A histidine on a helix, next to the exposed edge of a β-sheet, is the landmark of this site on a DUF4157 domain-containing protein from Leptospira. The binder is a 65-residue miniprotein. All structures and outcomes here are computed, not measured.

Target: MVSVIGSRRCTYEKKKPLLANLDFGCFPGMIAFSCGASYEEIHKSFEKNSPWQVGLESHKEAIEKCFGLGCKSVVANAKTGKVTLCFYIILKDFSFRRDDHIAILAHEITHINQFYLKDILDRNREFEAEAHLHTHIMIQCLKELRKWKR

Starting binder: MEIKILELKRDGNRVTVTAEVDGVERVVDAVRADGSDDYTSNMLGGDNPDIDPEEILRIAFKEAN

Predicted starting complex, target first:
């Protein structure tokens, strides 16, 4: 019997995780965005003992349990008084064919905006700023996810 | 915004800060790993965004030093 199948081995177990940095546009700050990465993969992607790595550790249980997570850590150094704001958007998986995946992403971006604009939500101008930031963050996420799926 | 630190309690790797923010009492918790100088306070979806751990922790740690 003669096999016509090629000899190339295929590895199906693990897709390379998406790890990307997003921004708030012309406003200061950064978001650590990941998809398909384990807690350990996200953790080691940050510089050792950086505020981003330290801040992630307090979210470990939520990261492991939730399909999608938009969250914030406030990392304060007791000796220097330095405070760093760390924003994370973490997805276990994503498919453009799944409306629920798209809805989950939009939902978690709303949490990020709520944490970012915490002092200003009682004015009409601030509703438009929140909408602009949501759109900006969503476009960045979708661009990174499009690259990741291909 | 006027922030007055009323109390800072240390219990091992946890700090609890009670502050008065514009006349309203707020409580912030933060935790560290053993031996670390970095304390983390977290916000998840659904948490009250009116609490500002950043400014409360910064002022509390500055005053303690």
């Amino acid at each position: 019997m003669v096999s016509v199948i090629g000899s190339r081995r295929c590895t199906y177990e693990k897709k390379k995780p998406l790890l990307a940095n997003l921004d708030f546009g012309c406003f200061p700050g950064m978001i650590a965005f990941s998809c398909g990465a384990s807690y350990e993969e996200i953790h080691k992607s940050f510089e050792k003992n950086s505020p981003w790595q330290v801040g992630l550790e307090s979210h470990k249980e939520a990261i492991e349990k939730c399909f999608g997570l938009g969250c914030k850590s406030v990392v304060a150094n007791a000796k220097t008084g330095k405070v760093t704001l760390c924003f994370y958007i973490i997805l276990k998986d994503f498919s453009f064919r799944r409306d629920d995946h798209i809805a989950i992403l939009a939902h978690e971006i709303t949490h990020i905006n709520q944490f970012y604009l915490k002092d200003i939500l009682d004015r009409n101008r601030e509703f438009e700023a929140e909408a602009h930031l949501h759109t900006h963050i969503m476009i960045q996420c979708l661009k990174e996810l499009r690259k990741w799926k291909r | 915004m006027e922030i007055k630190i009323l109390e800072l309690k240390r219990d091992g790797n946890r700090v609890t800060v009670t502050a008065e923010v514009d006349g309203v009492e707020r409580v912030v918790d933060a935790v560290r790993a053993d031996g670390s100088d970095d304390y983390t306070s977290n916000m998840l979806g659904g948490d009250n965004p009116d609490i500002d751990p950043e400014e409360i922790l910064r002022i509390a740690f500055k005053e303690a030093n």

The histidine is target H59. Binder D37, Y39, S41 and M43 form backbone hydrogen bonds with target A78, A76, V74 and K72, extending the sheet. Binder N42 and L44 face H59, while the binder's helix covers the sheet. Each candidate is built on the current lead, initially this starting design.

## Candidate 1: N48D, D50N, E54D

Binder N48 has no steady contact, D50 grazes target K118, and E54 rests on target V83 and L85. The predicted binding call is essentially no change, so the lead stays. D54 shifts to target V74, while the loop positions remain peripheral. A shorter acid at 54 seems tolerable in this company.

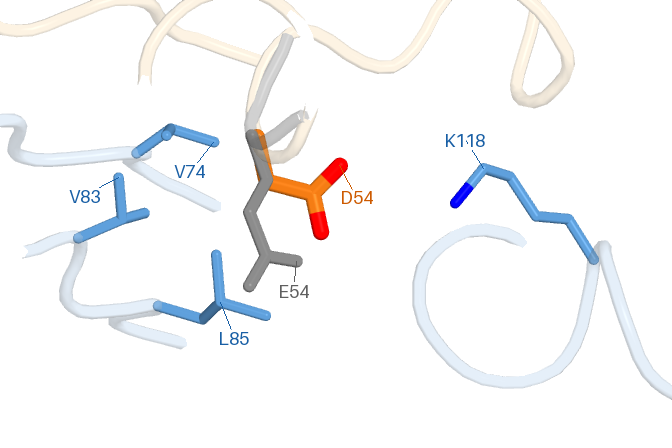
E54D with target V74, V83, L85 and K118, showing the old side chain in gray, the new in orange and target residues in blue. Only one of the repeated predictions is pictured each time, with dashes for its possible hydrogen bonds; the text follows the consensus of the predictions, so the two can differ.

## Candidate 2: L44E, I51Y

Binder L44 lies against target H59, and I51 makes no lasting contact. The swaps render the binder more potent in prediction, and both enter the current lead. E44 still leans on H59 and adds a hydrogen bond, which leucine's side chain cannot offer. That is the likeliest reason, although Y51, also without lasting contact, may contribute.

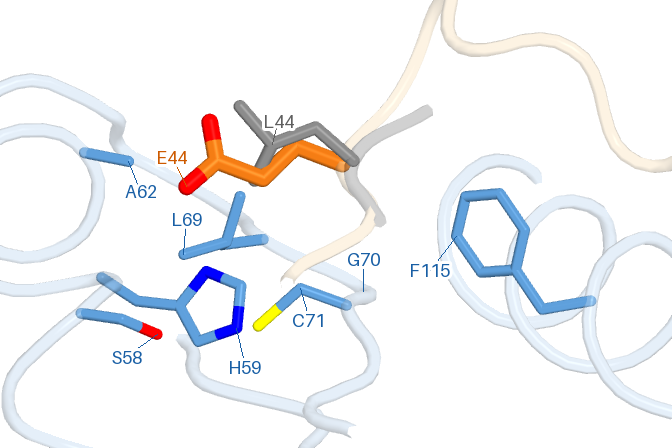
L44E with target S58, H59, A62 and F115.

## Candidate 3: N42D, E54S

Binder N42 hydrogen-bonds to the backbone of target S58 and touches H59; E54 covers target V83 and L85. Following these swaps, the modelled complex shows impaired binding, and the lead stands. D42 bonds to target S58 and S73 but loses the backbone bond, probably because aspartate lacks the amide donor. S54 meets only target V74.

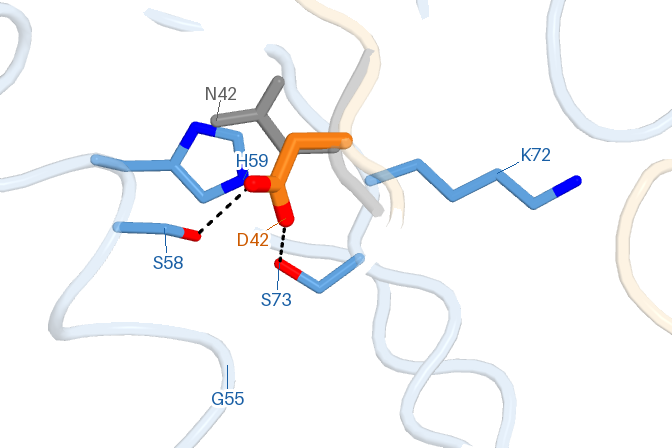
N42D with target S58, H59 and S73.

## Candidate 4: L57Q, K62M

Binder L57 sits on target A76, while K62 bonds to the backbone of target T80 and touches G81. Under these swaps, the interface is expected to become much weaker, and neither is kept. No reliable bound structure emerges. Plausibly glutamine is too polar for A76, or methionine's inability to replace lysine's bond matters.

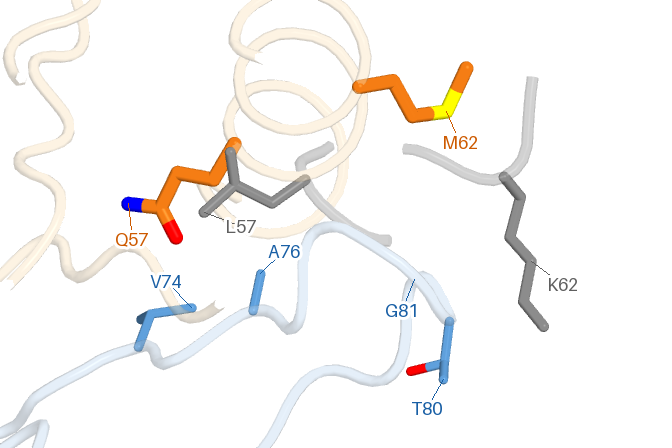
L57Q and K62M with target A76, T80 and G81.

## Candidate 5: T40V, S41V, E44L

Binder T40 touches target S58, S41 pairs with the backbone of target V74, and E44 bonds to H59. When binding is computed, the result is a loss relative to the current lead, which stays. V40 moves to target V54, V41 keeps the pairing, and L44 gives up the H59 bond. That fits a useful role for glutamate, though the valines confound the comparison.

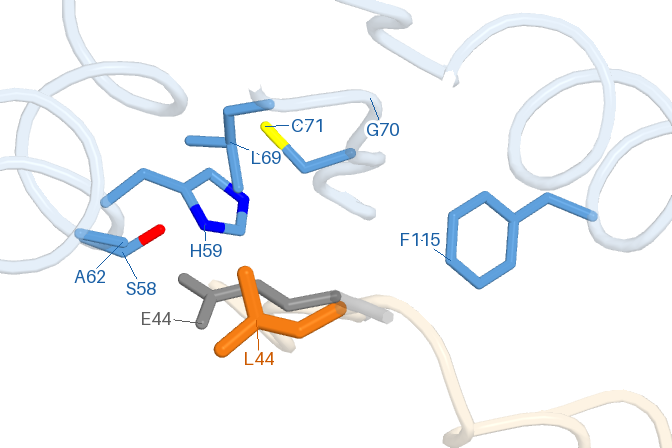
E44L with target S58, H59, A62 and F115.

## Candidate 6: M43Y, E44S, N65I

Binder M43 lies against target K72 and F115, E44 bonds to H59, and N65 bonds to the target backbone at A78 and K79. In terms of predicted binding, these swaps make the binder inferior to the current lead and are dropped. Y43 trades F115 for V74, S44 no longer reaches H59, and I65 merely leans on target K79 and T80. The lost hydrogen bonds may explain the decline.

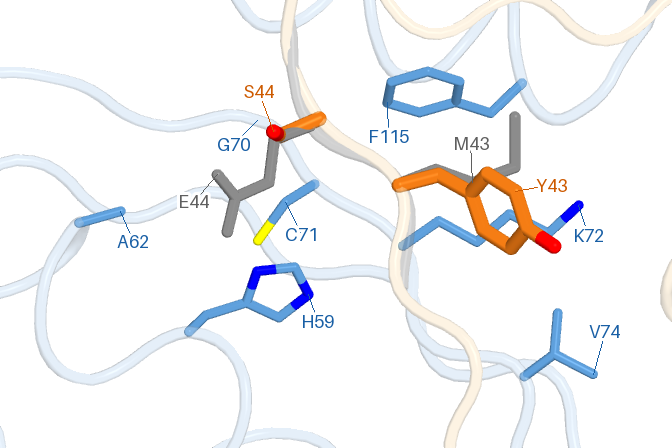
M43Y and E44S with target H59, K72, V74 and F115.

## Candidate 7: M43I, E54L

Binder M43 contacts target K72 and F115, and E54 contacts target V83 and L85. The computed binding call is a large loss, so the lead holds. Yet I43 keeps its partners and L54 adds target V74. Binder D52 leaves target K118, but the contacts hardly explain so large a drop.

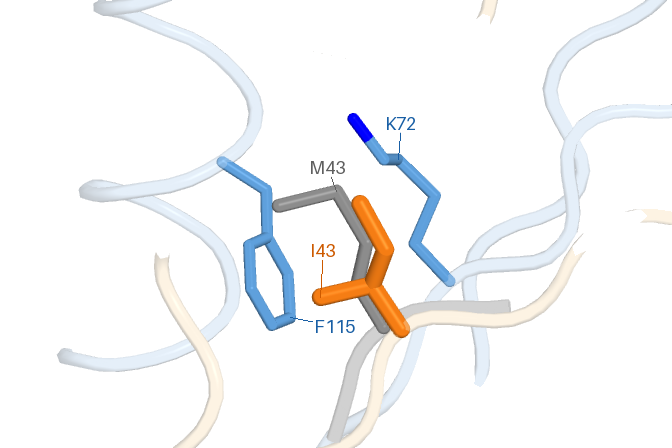
M43I with target K72 and F115.

## Candidate 8: P53I, E54I, F61L

In the binder's helix, P53 rests on target V74, E54 on V83 and L85, and F61 across A76, N77 and A78. The swaps render the binder far less potent in prediction and are discarded. The model cannot place it with confidence. Losing a helix-starting proline and a broad ring may spoil the fit, but the effects cannot be separated.

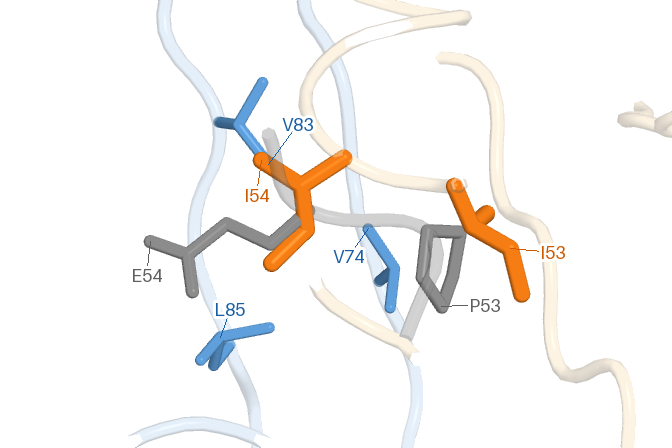
E54I and P53I with target V74, V83 and L85.

## Candidate 9: R10K, L57V, K62E

Binder R10 has no regular partner, L57 covers target A76, and K62 bonds to the T80 backbone. Following these swaps, the complex shows severely impaired predicted binding, and the lead is unchanged. The binding geometry is uncertain. Valine is shorter and less suited to helices than leucine, and glutamate cannot donate lysine's bond; either could matter.

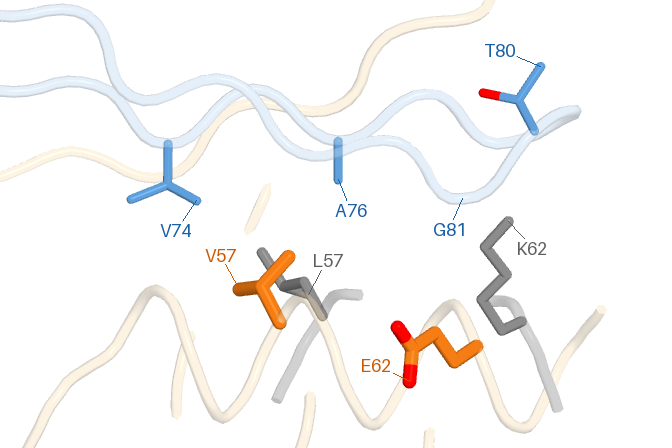
L57V and K62E with target A76, T80 and G81.

## Candidate 10: E44Y, F61Y

Binder E44 bonds to target H59, and F61 spans target A76 to A78. Under these swaps, the modelled interface becomes much weaker, so neither is adopted. There is no dependable structure to inspect. A ring may fit poorly beside H59, or the added hydroxyl at 61 may lack a partner.

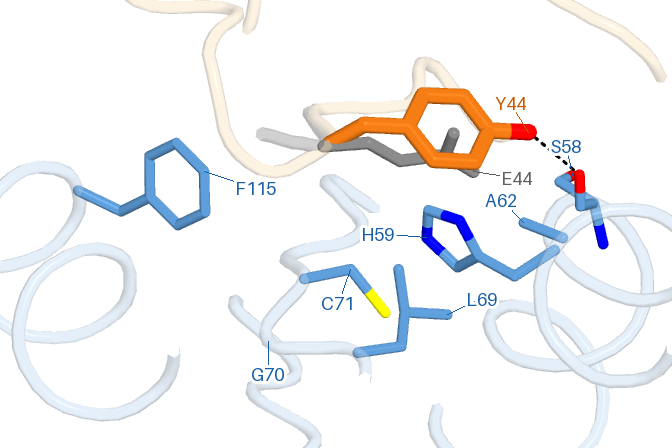
E44Y with target S58, H59, A62 and F115.

## Candidate 11: T40Y, E54M, F61H

Binder T40 touches target S58, E54 meets V83 and L85, and F61 covers A76 to A78. The computed result for binding is a large loss relative to the current lead, which remains. No convincing docked arrangement appears. Tyrosine may crowd the target's helix, and histidine is a more polar cover than phenylalanine.

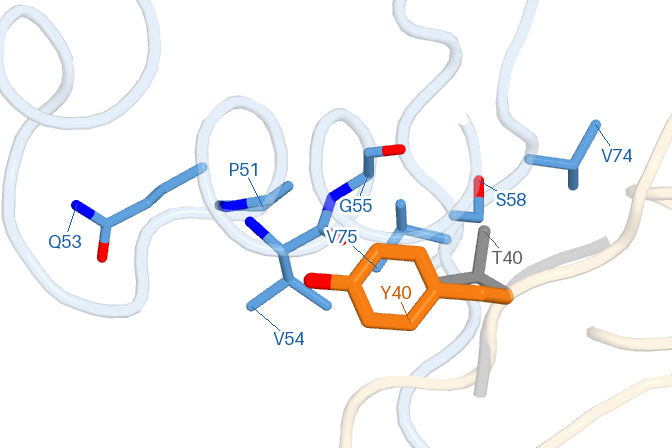
T40Y, with the variant laid onto the earlier design's pose, beside target V54, G55, S58 and V75.

## Candidate 12: Y39F, E54I

Binder Y39 pairs with the backbone of target A76 and touches A78; E54 lies on V83 and L85. For predicted binding, these swaps make the binder far inferior to the current lead and are rejected. F39 preserves its contacts, I54 adds target V74, and binder D52 leaves K118. The contacts give no clear cause, but as in candidate 7, extra nonpolar contact at 54 accompanies a steep drop.

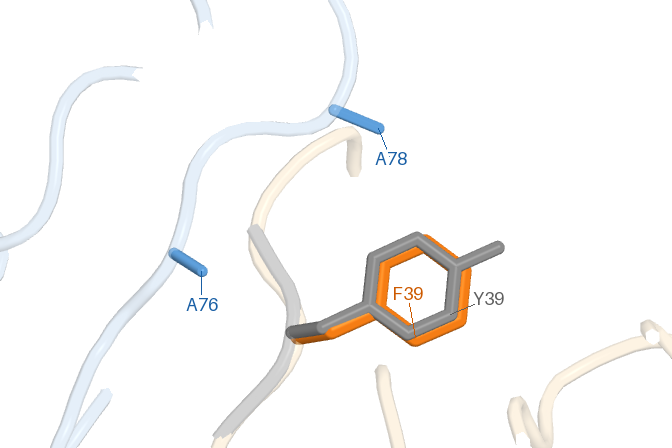
Y39F with target A76 and A78.

## Candidate 13: D47I, R58M, K62Y

Binder D47 brushes target F115, R58 rests on V83, and K62 engages T80 and G81. The predicted binding call is a loss, and the lead stays. I47 and Y62 find no stable partners, while M58 only skims target G81. The long basic side chains probably reach this end of the sheet better.

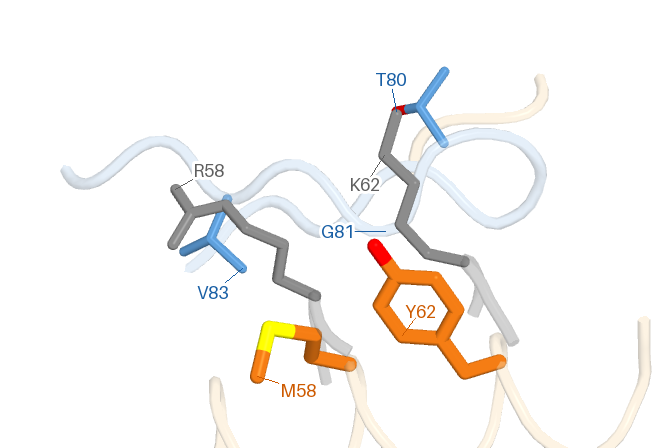
R58M and K62Y with target T80, G81 and V83.

## Candidate 14: M1P, T40V, E55D

Binder M1 and E55 lack steady target contacts, and T40 touches target S58. The swaps render the binder more potent in the model, and all three join the current lead. V40 keeps S58 and adds target V54, while P1 and D55 stay unengaged. Replacing a hydroxyl with a methyl plausibly suits that nonpolar neighbour. However, T40V is never tested alone, and it also occurs in losing candidate 5.

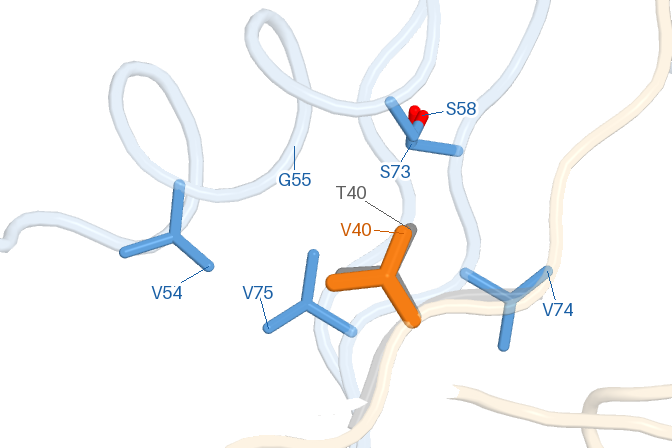
T40V with target V54, G55, S58 and V75.

## Candidate 15: E44V, L57M

Binder E44 bonds to target H59, and L57 sits on A76. Following these swaps, the complex is expected to show greatly impaired binding, so the lead holds. M57 keeps A76, but V44 abandons H59 for target C71, and binder V40 and N42 lose their hold on S58. The grip on the target's helix appears to loosen.

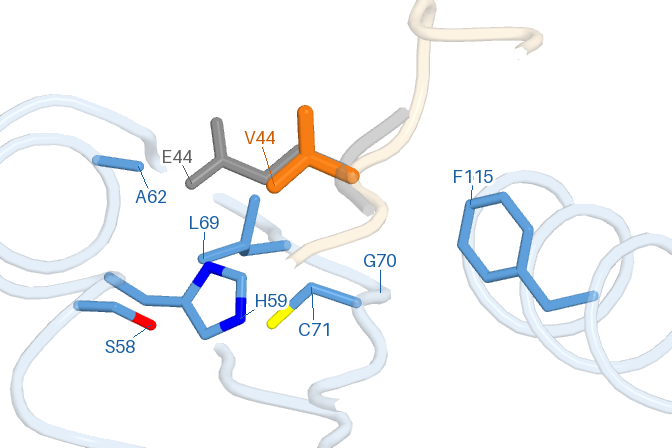
E44V with target S58, H59, C71 and F115.

## Candidate 16: D38L, M43V, P53A

Binder D38 touches target V75 and bonds to N77, M43 engages K72 and F115, and P53 rests on V74. Under these swaps, the predicted interface becomes much weaker, and none is retained. L38 gains target V54 but loses the N77 bond. V43 loses its backbone pairing and A53 only grazes V74, suggesting that the strand is coming loose.

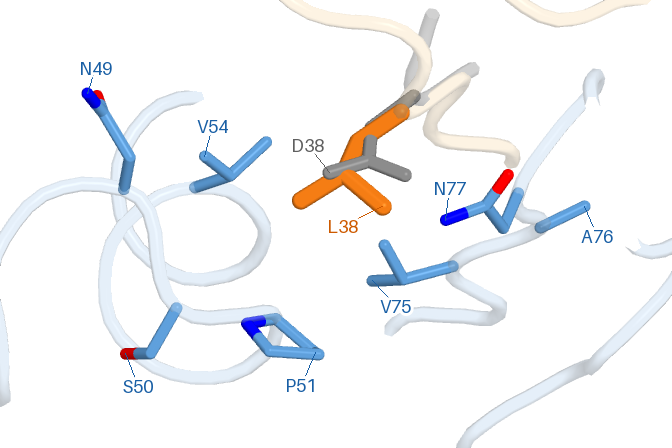
D38L with target V54, V75 and N77.

## Candidate 17: M43V, P53A

Binder M43, against target K72 and F115, and P53, against V74, now change with D38 intact. The computed result for binding is a loss relative to the current lead, which stays. V43 keeps its pairing and partners, but A53 scarcely reaches V74, and binder D52 loses a salt bridge with K72. The drop is smaller than in candidate 16, so D38L does additional harm in this background, probably by removing the N77 bond.

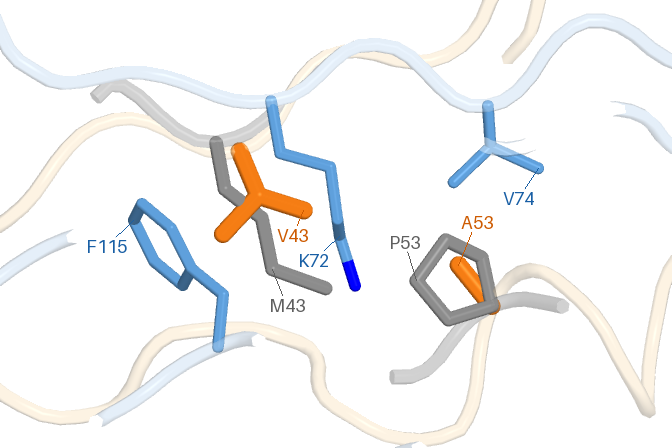
M43V and P53A with target K72, V74 and F115.

## The resulting design

The best design overall is candidate 14, carrying M1P, T40V, L44E, I51Y and E55D. It is predicted to bind far better than the start, with a confidently modelled interface.

Final binder: PEIKILELKRDGNRVTVTAEVDGVERVVDAVRADGSDDYVSNMEGGDNPDYDPEDILRIAFKEAN

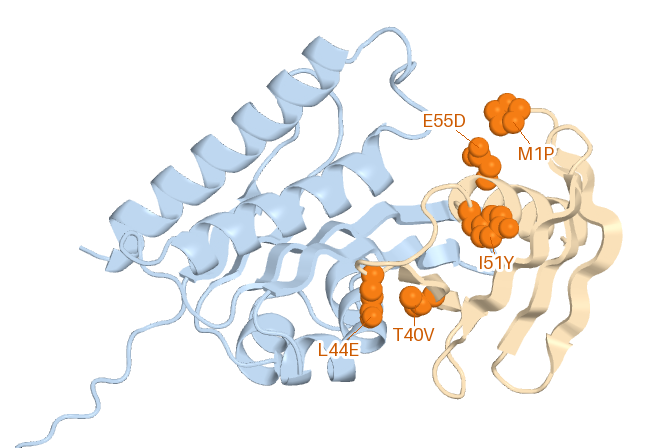
The whole final complex, with the target pale blue, the binder pale orange and side chains that differ from the start as orange spheres.

## What this target wants

The predictions favor a binder strand, residues 37 to 43, paired with the target's edge from K72 to A78. Its side chains should match their neighbours: D37 opposite target K79, D38 bonding to N77, a small nonpolar V40 beside V54, and a flexible M43 against K72 and F115. Toward the target's helix, they favor the amide of N42 for S58 and the long acid of E44 for H59.

On the binder's helix, they favor P53 over target V74, nonpolar L57 and aromatic F61 over A76, and long basic residues at 58 and 62 near V83 and T80. An acid suits position 54, and N65 supplies polar bonds to the backbone at A78 and K79.

The predictions discourage trading hydrogen-bonding side chains for hydrophobic bulk, notably at 38 and 44. Every candidate that makes 54 nonpolar, or alters 57 or 61, fares much worse. Since swaps come in groups, most of these preferences are inferences from recurring patterns.